# Editing a minibinder against a Hibiscus syriacus protein

A methionine flanked by two phenylalanines marked the site on the target, a putative isoform 2 of a mitochondrial transcription termination factor family protein from Hibiscus syriacus. The sequence used may be a single domain of it.

Target sequence: MKRCPRLMGYNPCDILSPNINTLLDNGVAKCNIASAICSMPITFVTSPNKFKVKVEEAKEMGFDPSKRMFMVALYAMSMISKPTFKSKVEAFKNFGWTEEDVSGALHRCPKFMLVSEDKSMVMMDFLVNKMGFPSSVIVKRPQVLRGA

Starting minibinder, 93 residues: EDFLELLEEMFERFDPDDPEDIKELFELPDFASDDDKWKEFFKKKISSEERERFFKLFRRIIGKIKKAKKNNSKNEKIAEKLLNIFIAIYENL

Every structure and effect described here came from a computer prediction of the interface, not from measurement.

The binder initially met the target with its fourth and fifth helices. From helix 4, Phe55 and Arg59 lay against target Met131, while Ile62 and Lys66 met the adjoining loop. From helix 5, Leu83, Phe86 and Ile87 covered a hydrophobic patch that included target Phe126, Phe133 and Val144, while Glu76, Glu80 and Asn84 faced a basic edge formed by target Lys140 and Arg141. Each round edited the best design so far, called the reference. All edited residues belong to the binder.

Round 1. Arg59Glu, Glu80Ala and Phe86Trp changed both helices. Arg59 had touched target Met131, Glu80 target Val137 and Lys140, and Phe86 target Phe126, Leu127, Met131 and Phe133. Given these edits, the binder was predicted to bind far worse, and the starting design remained the reference. No reliable placement on the target emerged. A charge reversal, lost packing or a larger ring could each have been responsible.

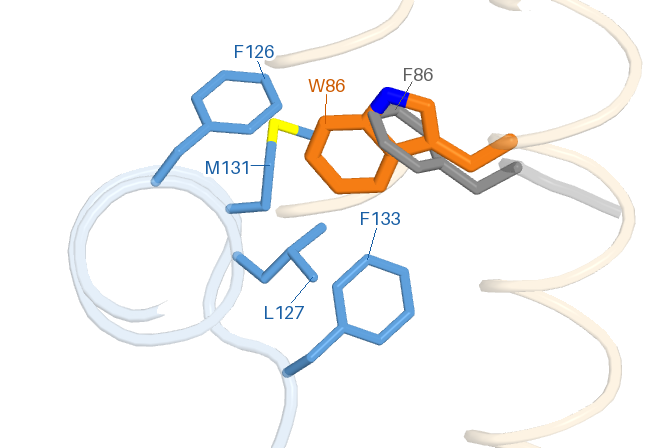
Phe86Trp, laid onto the earlier design's pose, with the old side chain gray, the new one orange, and target Phe126, Leu127, Met131 and Phe133 blue. Each close-up shows one of several predicted models, with close polar atoms joined by dashes; the text counts only contacts that most of the models share.

Round 2. Asn72Thr, Glu80Ile and Asn84Asp all fell in helix 5. Asn72 had no lasting contact, Glu80 lay against target Val137 and Lys140, and Asn84 hydrogen-bonded to target Arg141. The edits left the predicted hold on the target tighter, and all three were carried forward. Asp84 formed a salt bridge with Arg141, Ile80 rested on Lys140, and Thr72 stayed clear. Binder Phe58 also reached target Met131, though Leu83 and Tyr90 each lost some packing. Turning a neutral hydrogen bond into a charge pair plausibly helped, but that edit was not tested alone.

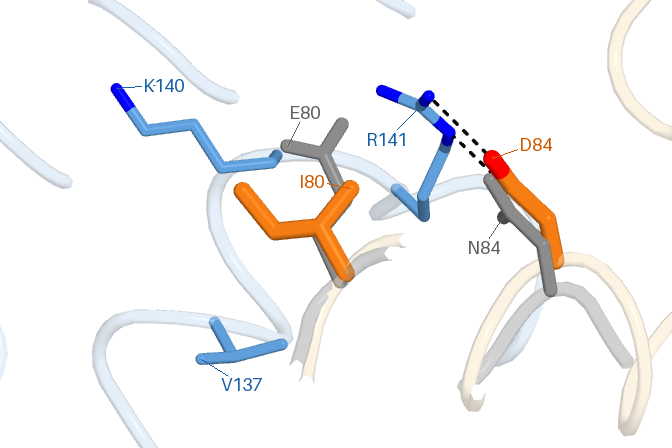
Glu80Ile and Asn84Asp beside target Val137, Lys140 and Arg141.

Round 3. Arg59His and Asp84Glu replaced the arginine lying along target Lys130 and Met131 and the aspartate paired with target Arg141. In the modelled complex, the variant bound less favorably than the reference and was set aside. His59 kept Met131 but lost Lys130, and Glu84 kept the salt bridge but lost its packing against Arg141. This suggested that side-chain length mattered at one or both positions.

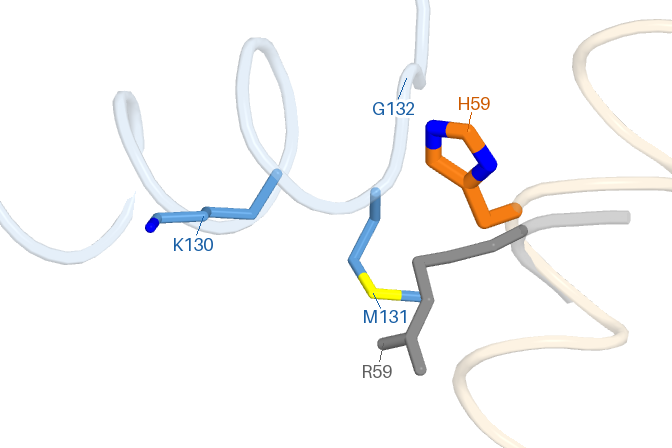
Arg59His beside target Lys130, Met131 and Gly132.

Round 4. Phe58Met and Tyr90Ile removed two aromatic rings, the first resting on target Met131 and the second grazing target Met123. With this pair, the binder was expected to bind better, and it became the reference. Met58 still touched Met131, while Ile90 brushed target Met123, Val144 and Gly147. Binder Leu83 gained Val144, and binder Phe86 lost Met131. Slimmer side chains at the rim may have let the helices settle more comfortably.

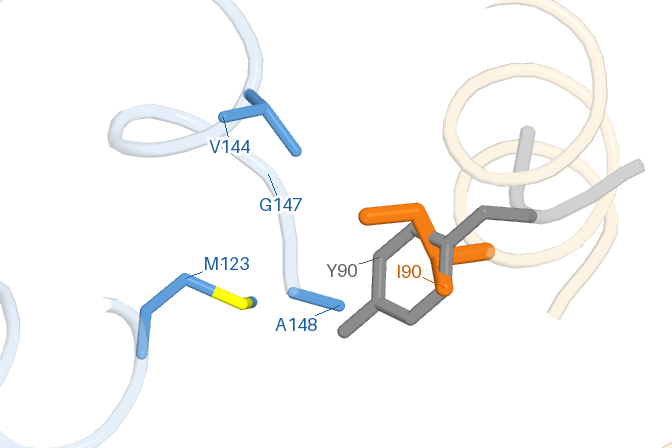
Tyr90Ile with target Met123, Val144, Gly147 and Ala148.

Round 5. Ile80Trp and Leu83Phe enlarged neighbors on one face of helix 5. Ile80 had touched target Lys140, and Leu83 sat among target Phe133, Val137, Arg141 and Val144. The edits left the computed hold far looser and were dropped. The variant could not be placed with confidence, so crowding by the rings was only a possible explanation.

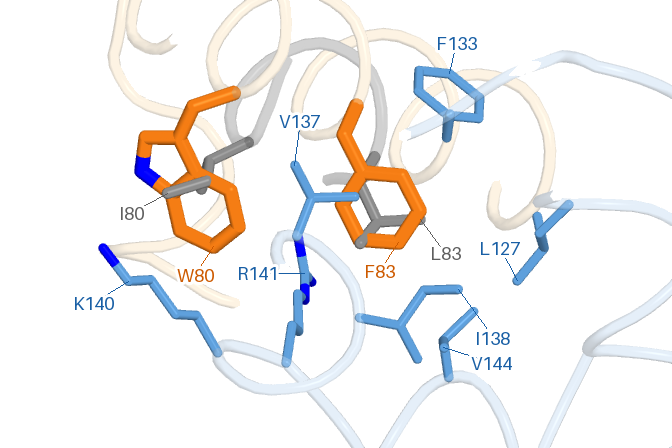
Leu83Phe and Ile80Trp with target Phe133, Val137, Lys140, Arg141 and Val144.

Round 6. Met58Leu, Ile80Trp and Ile87Val altered residues touching target Met131, Lys140 and Val144, respectively. In the modelled complex, this variant bound far less favorably than the reference, which stood. Its position on the target was uncertain. Trp80 was shared with the previous round, making it a suspect, although shortening Ile87 might also have opened a gap.

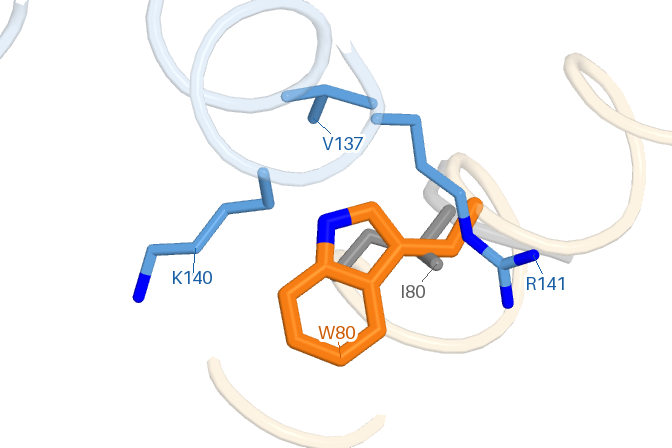
Ile80Trp near target Val137, Lys140 and Arg141.

Round 7. Leu83Pro and Ile90Val changed the leucine in the hydrophobic patch and the isoleucine skimming its edge near target Met123. So edited, the binder was predicted to bind far worse, and neither edit was kept. No dependable complex resulted. Proline lacks the backbone hydrogen that a helix needs for its hydrogen bonds, so it probably distorted helix 5 while also removing leucine's packing.

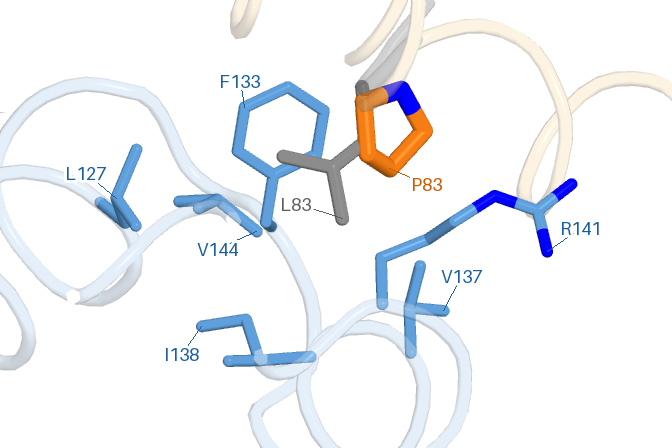
Leu83Pro among target Leu127, Phe133, Val137, Ile138, Arg141 and Val144.

Round 8. Asp36Glu in helix 3 and Ile61Val in helix 4 changed residues with no persistent target contact. They left the predicted hold about as it was, and the reference was retained. Neither new side chain engaged the target, which probably explained the result. Binder Met58 picked up target Phe133, and binder Leu83 target Ile138, without evident benefit.

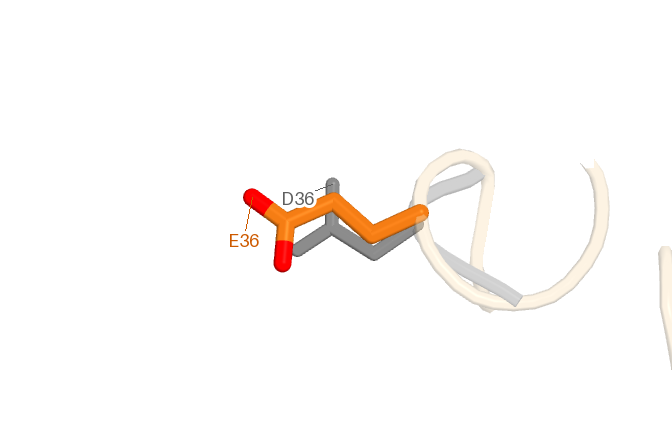
Asp36Glu, with no target residue near enough to draw.

Round 9. Arg59Gln, Lys66Ala and Leu83Ile came next. Arg59 had lain along target Lys130 and Met131, Lys66 had hydrogen-bonded to the backbone of target Gly132, and Leu83 had occupied the patch. In the computed complex, the variant bound far less favorably and was discarded. Gln59 kept Met131 and hydrogen-bonded to the Lys130 backbone, and Ile83 kept leucine's partners and added target Ile138, but Ala66 lost contact. The missing lysine bond or the different branching of isoleucine may have outweighed the additions.

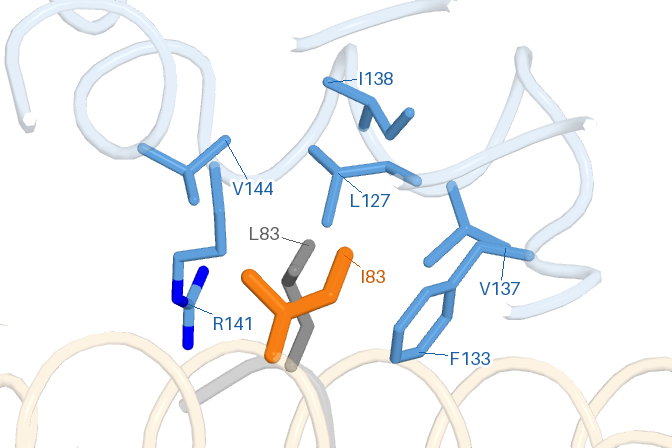
Leu83Ile among target Phe133, Val137, Ile138, Arg141 and Val144.

Round 10. Pro19Glu in helix 2, Phe31Glu in a loop and Phe41Tyr in helix 3 replaced residues outside the interface. Given these edits, the binder was expected to bind much as before, and they were not adopted. The new residues also made no lasting contact, so the added acids were presumably too distant to pair with the target's basic edge.

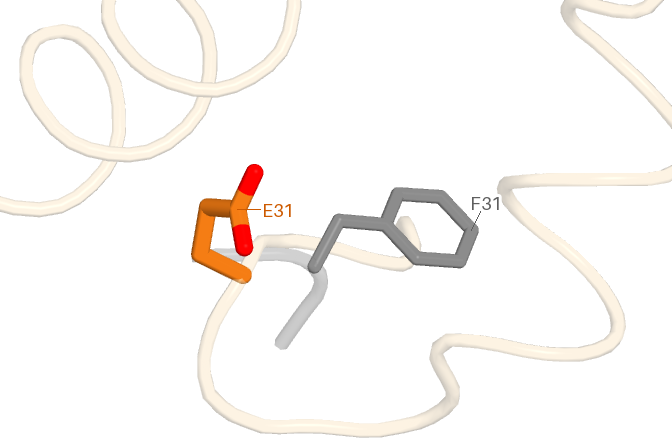
Phe31Glu, with no target residue within drawing range.

Round 11. Ile22Val in helix 2, Phe54Leu in helix 4 and Leu93Gln at the chain's end also replaced residues outside the interface. They left the predicted hold tighter, and this variant became the reference. None of the new residues engaged the target, and binder Leu83 lost its contact with target Val144. The contacts did not explain the gain.

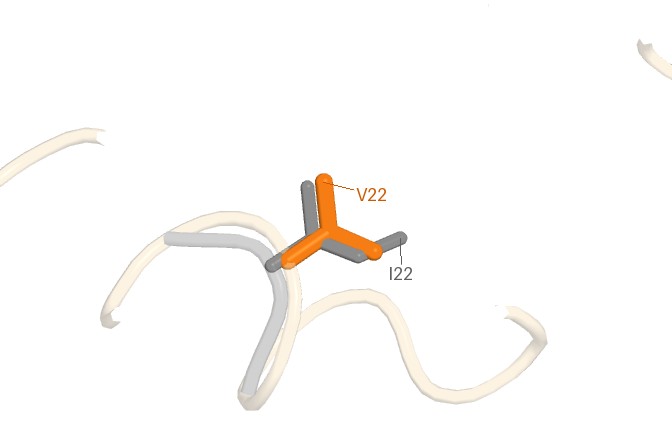
Ile22Val, with no target residue close enough to show.

Round 12. Arg59Val, Ile62Arg and Asp84Phe spanned both helices. Arg59 had touched target Lys130 and Met131, Ile62 target Gly132 and Phe133, and Asp84 target Arg141. In the modelled complex, the variant bound far less favorably and was rejected. It had no trustworthy placement. Removing the salt-bridging acid and putting a charge beside Phe133 were both plausible costs.

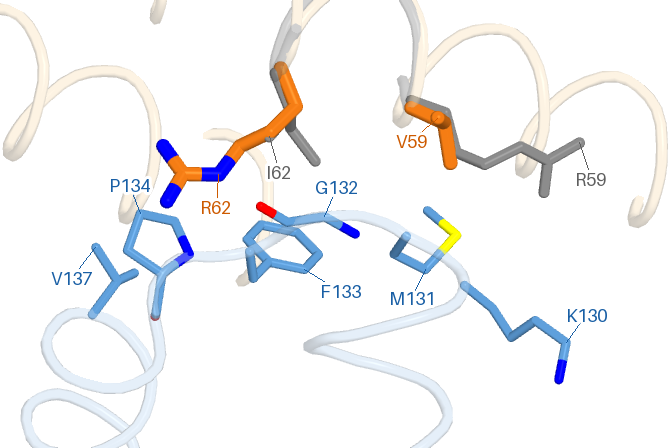
Ile62Arg and Arg59Val, laid onto the earlier design's pose, with target Lys130, Met131, Gly132 and Phe133.

Round 13. Arg59Met and Ile87Phe replaced the partner of target Lys130 and Met131 and a partner of target Val144. With these edits, the binder was predicted to bind worse, so the reference stood. Met59 touched only Met131, while Phe87 kept Val144 and reached target Gln143. Binder Leu83 added target Leu127 and Val144. Losing Lys130 echoed round 3, though the bulkier ring might also have fitted poorly.

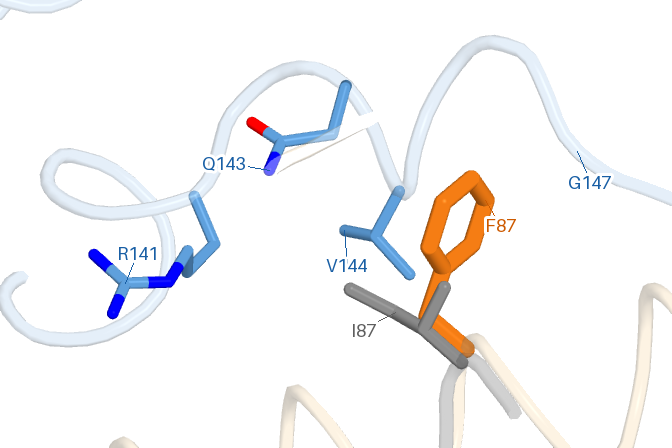
Ile87Phe with target Arg141, Gln143, Val144 and Gly147.

Round 14. Ala32Ile, Ser48Lys and Ser73Glu changed a loop alanine that grazed target Arg141 and two helical serines with no stable contact. The edits left the computed hold essentially unchanged and were not kept. Ile32 only brushed target Gln143, and the new charges found no target partner, suggesting that these positions contributed little.

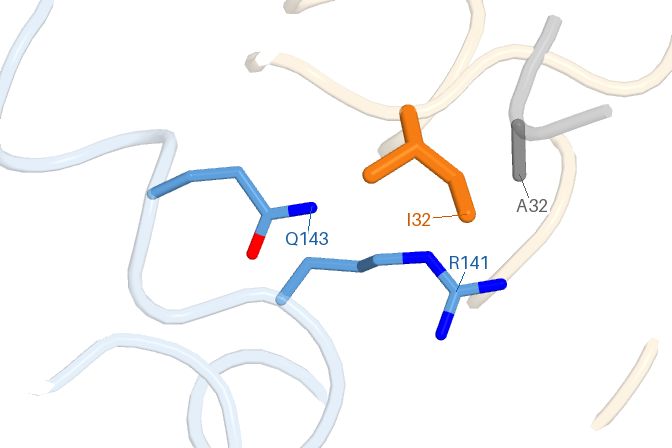
Ala32Ile near target Arg141 and Gln143.

Round 15. Phe55Tyr, Ile80Asp and Leu83Tyr introduced polar groups. Phe55 had rested on target Phe126 and Met131, Ile80 on target Lys140, and Leu83 on target Phe133, Val137, Ile138 and Arg141. In the modelled complex, the variant bound far less favorably and was dropped. No clear binding arrangement emerged. Burying tyrosine hydroxyls against a nonpolar surface may have cost more than an acid near Lys140 could repay.

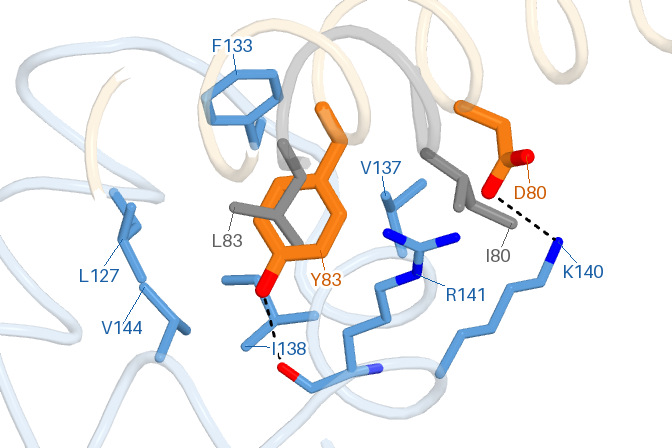
Leu83Tyr and Ile80Asp with target Phe133, Val137, Ile138, Lys140 and Arg141.

Round 16. Asp84Tyr and Phe86Lys replaced the acid paired with target Arg141 and the ring lying on target Phe126, Leu127 and Val144. Given both, the binder was expected to bind far worse, and the reference remained. The variant could not be positioned reliably. Losing the charge pair and bringing a lysine into the hydrophobic patch could both have hurt.

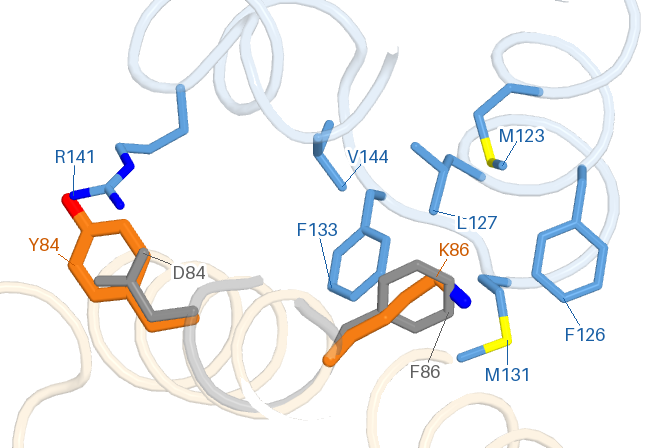
Phe86Lys and Asp84Tyr with target Phe126, Leu127, Arg141 and Val144.

Round 17. Ala32Gly, Arg59Gln and Phe86Lys altered a light contact with target Arg141, the packing along target Lys130 and Met131, and the ring over target Phe126. They left the predicted hold far looser and were discarded. Gly32 lost contact, and Gln59 behaved as in round 9. Lys86 lay against target Leu127, Met131 and Val144 but missed Phe126. With Asp84 intact this time, a poorly solvated lysine looked a likely cause, although Gln59 could not be excluded.

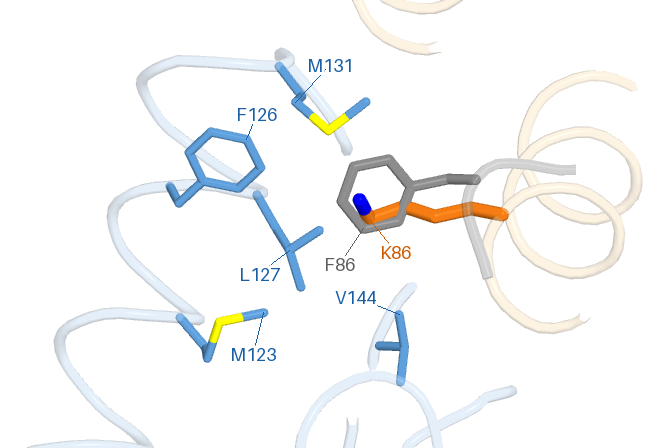
Phe86Lys among target Met123, Phe126, Leu127, Met131 and Val144.

Round 18. Ala79Trp and Phe86Trp enlarged two helix 5 residues, the first touching target Val137 and the second target Phe126, Leu127 and Val144. In the computed complex, the variant bound less favorably and was not adopted. Trp79 spread over target Phe133, Pro134 and Val137, and binder Ile62, Lys66 and Glu76 gained packing. Trp86 kept Phe126 but traded Leu127 and Val144 for target Met131. Broader contact apparently did not amount to a better fit.

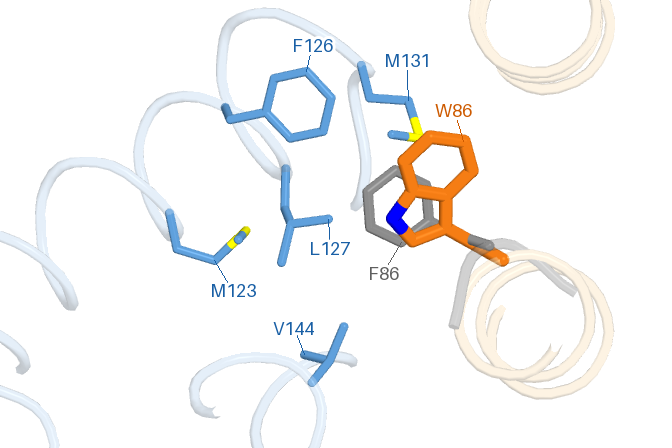
Phe86Trp among target Met123, Phe126, Leu127, Met131 and Val144.

The best design was the reference from round 11, predicted to bind far better than the start. It carried Ile22Val, Phe54Leu, Phe58Met, Asn72Thr, Glu80Ile, Asn84Asp, Tyr90Ile and Leu93Gln, and its interface was modelled with confidence.

Final sequence: EDFLELLEEMFERFDPDDPEDVKELFELPDFASDDDKWKEFFKKKISSEERERLFKLMRRIIGKIKKAKKNTSKNEKIAIKLLDIFIAIIENQ

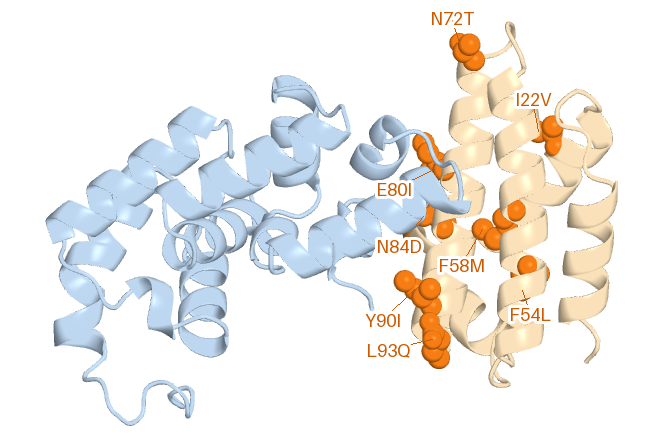
The whole final complex, with the target pale blue, the binder pale orange, and side chains that differ from the start as orange spheres.

For this target, the predictions favored a closely fitted hydrophobic center. That meant binder Phe55 on target Phe126 and Met131, binder Ile62 and Leu82 on target Phe133, and binder Leu83 among target Phe133, Val137 and Ile138. Binder Phe86 covered target Phe126, Leu127 and Val144, sharing the last with binder Ile87, while the binder's small Ala79 sufficed at target Val137.

Around that center, they favored binder Asp84 paired with target Arg141, Ile80 against target Lys140, Arg59 along target Lys130 and Met131, and Lys66 bonded to the target Gly132 backbone, with nonaromatic hydrophobic residues at binder positions 58 and 90. They disfavored designs that replaced Arg59 or Leu83, put charge or proline into the center, or added larger rings to the contact face of helix 5. Because edits always came in groups, each preference was an inference from combinations.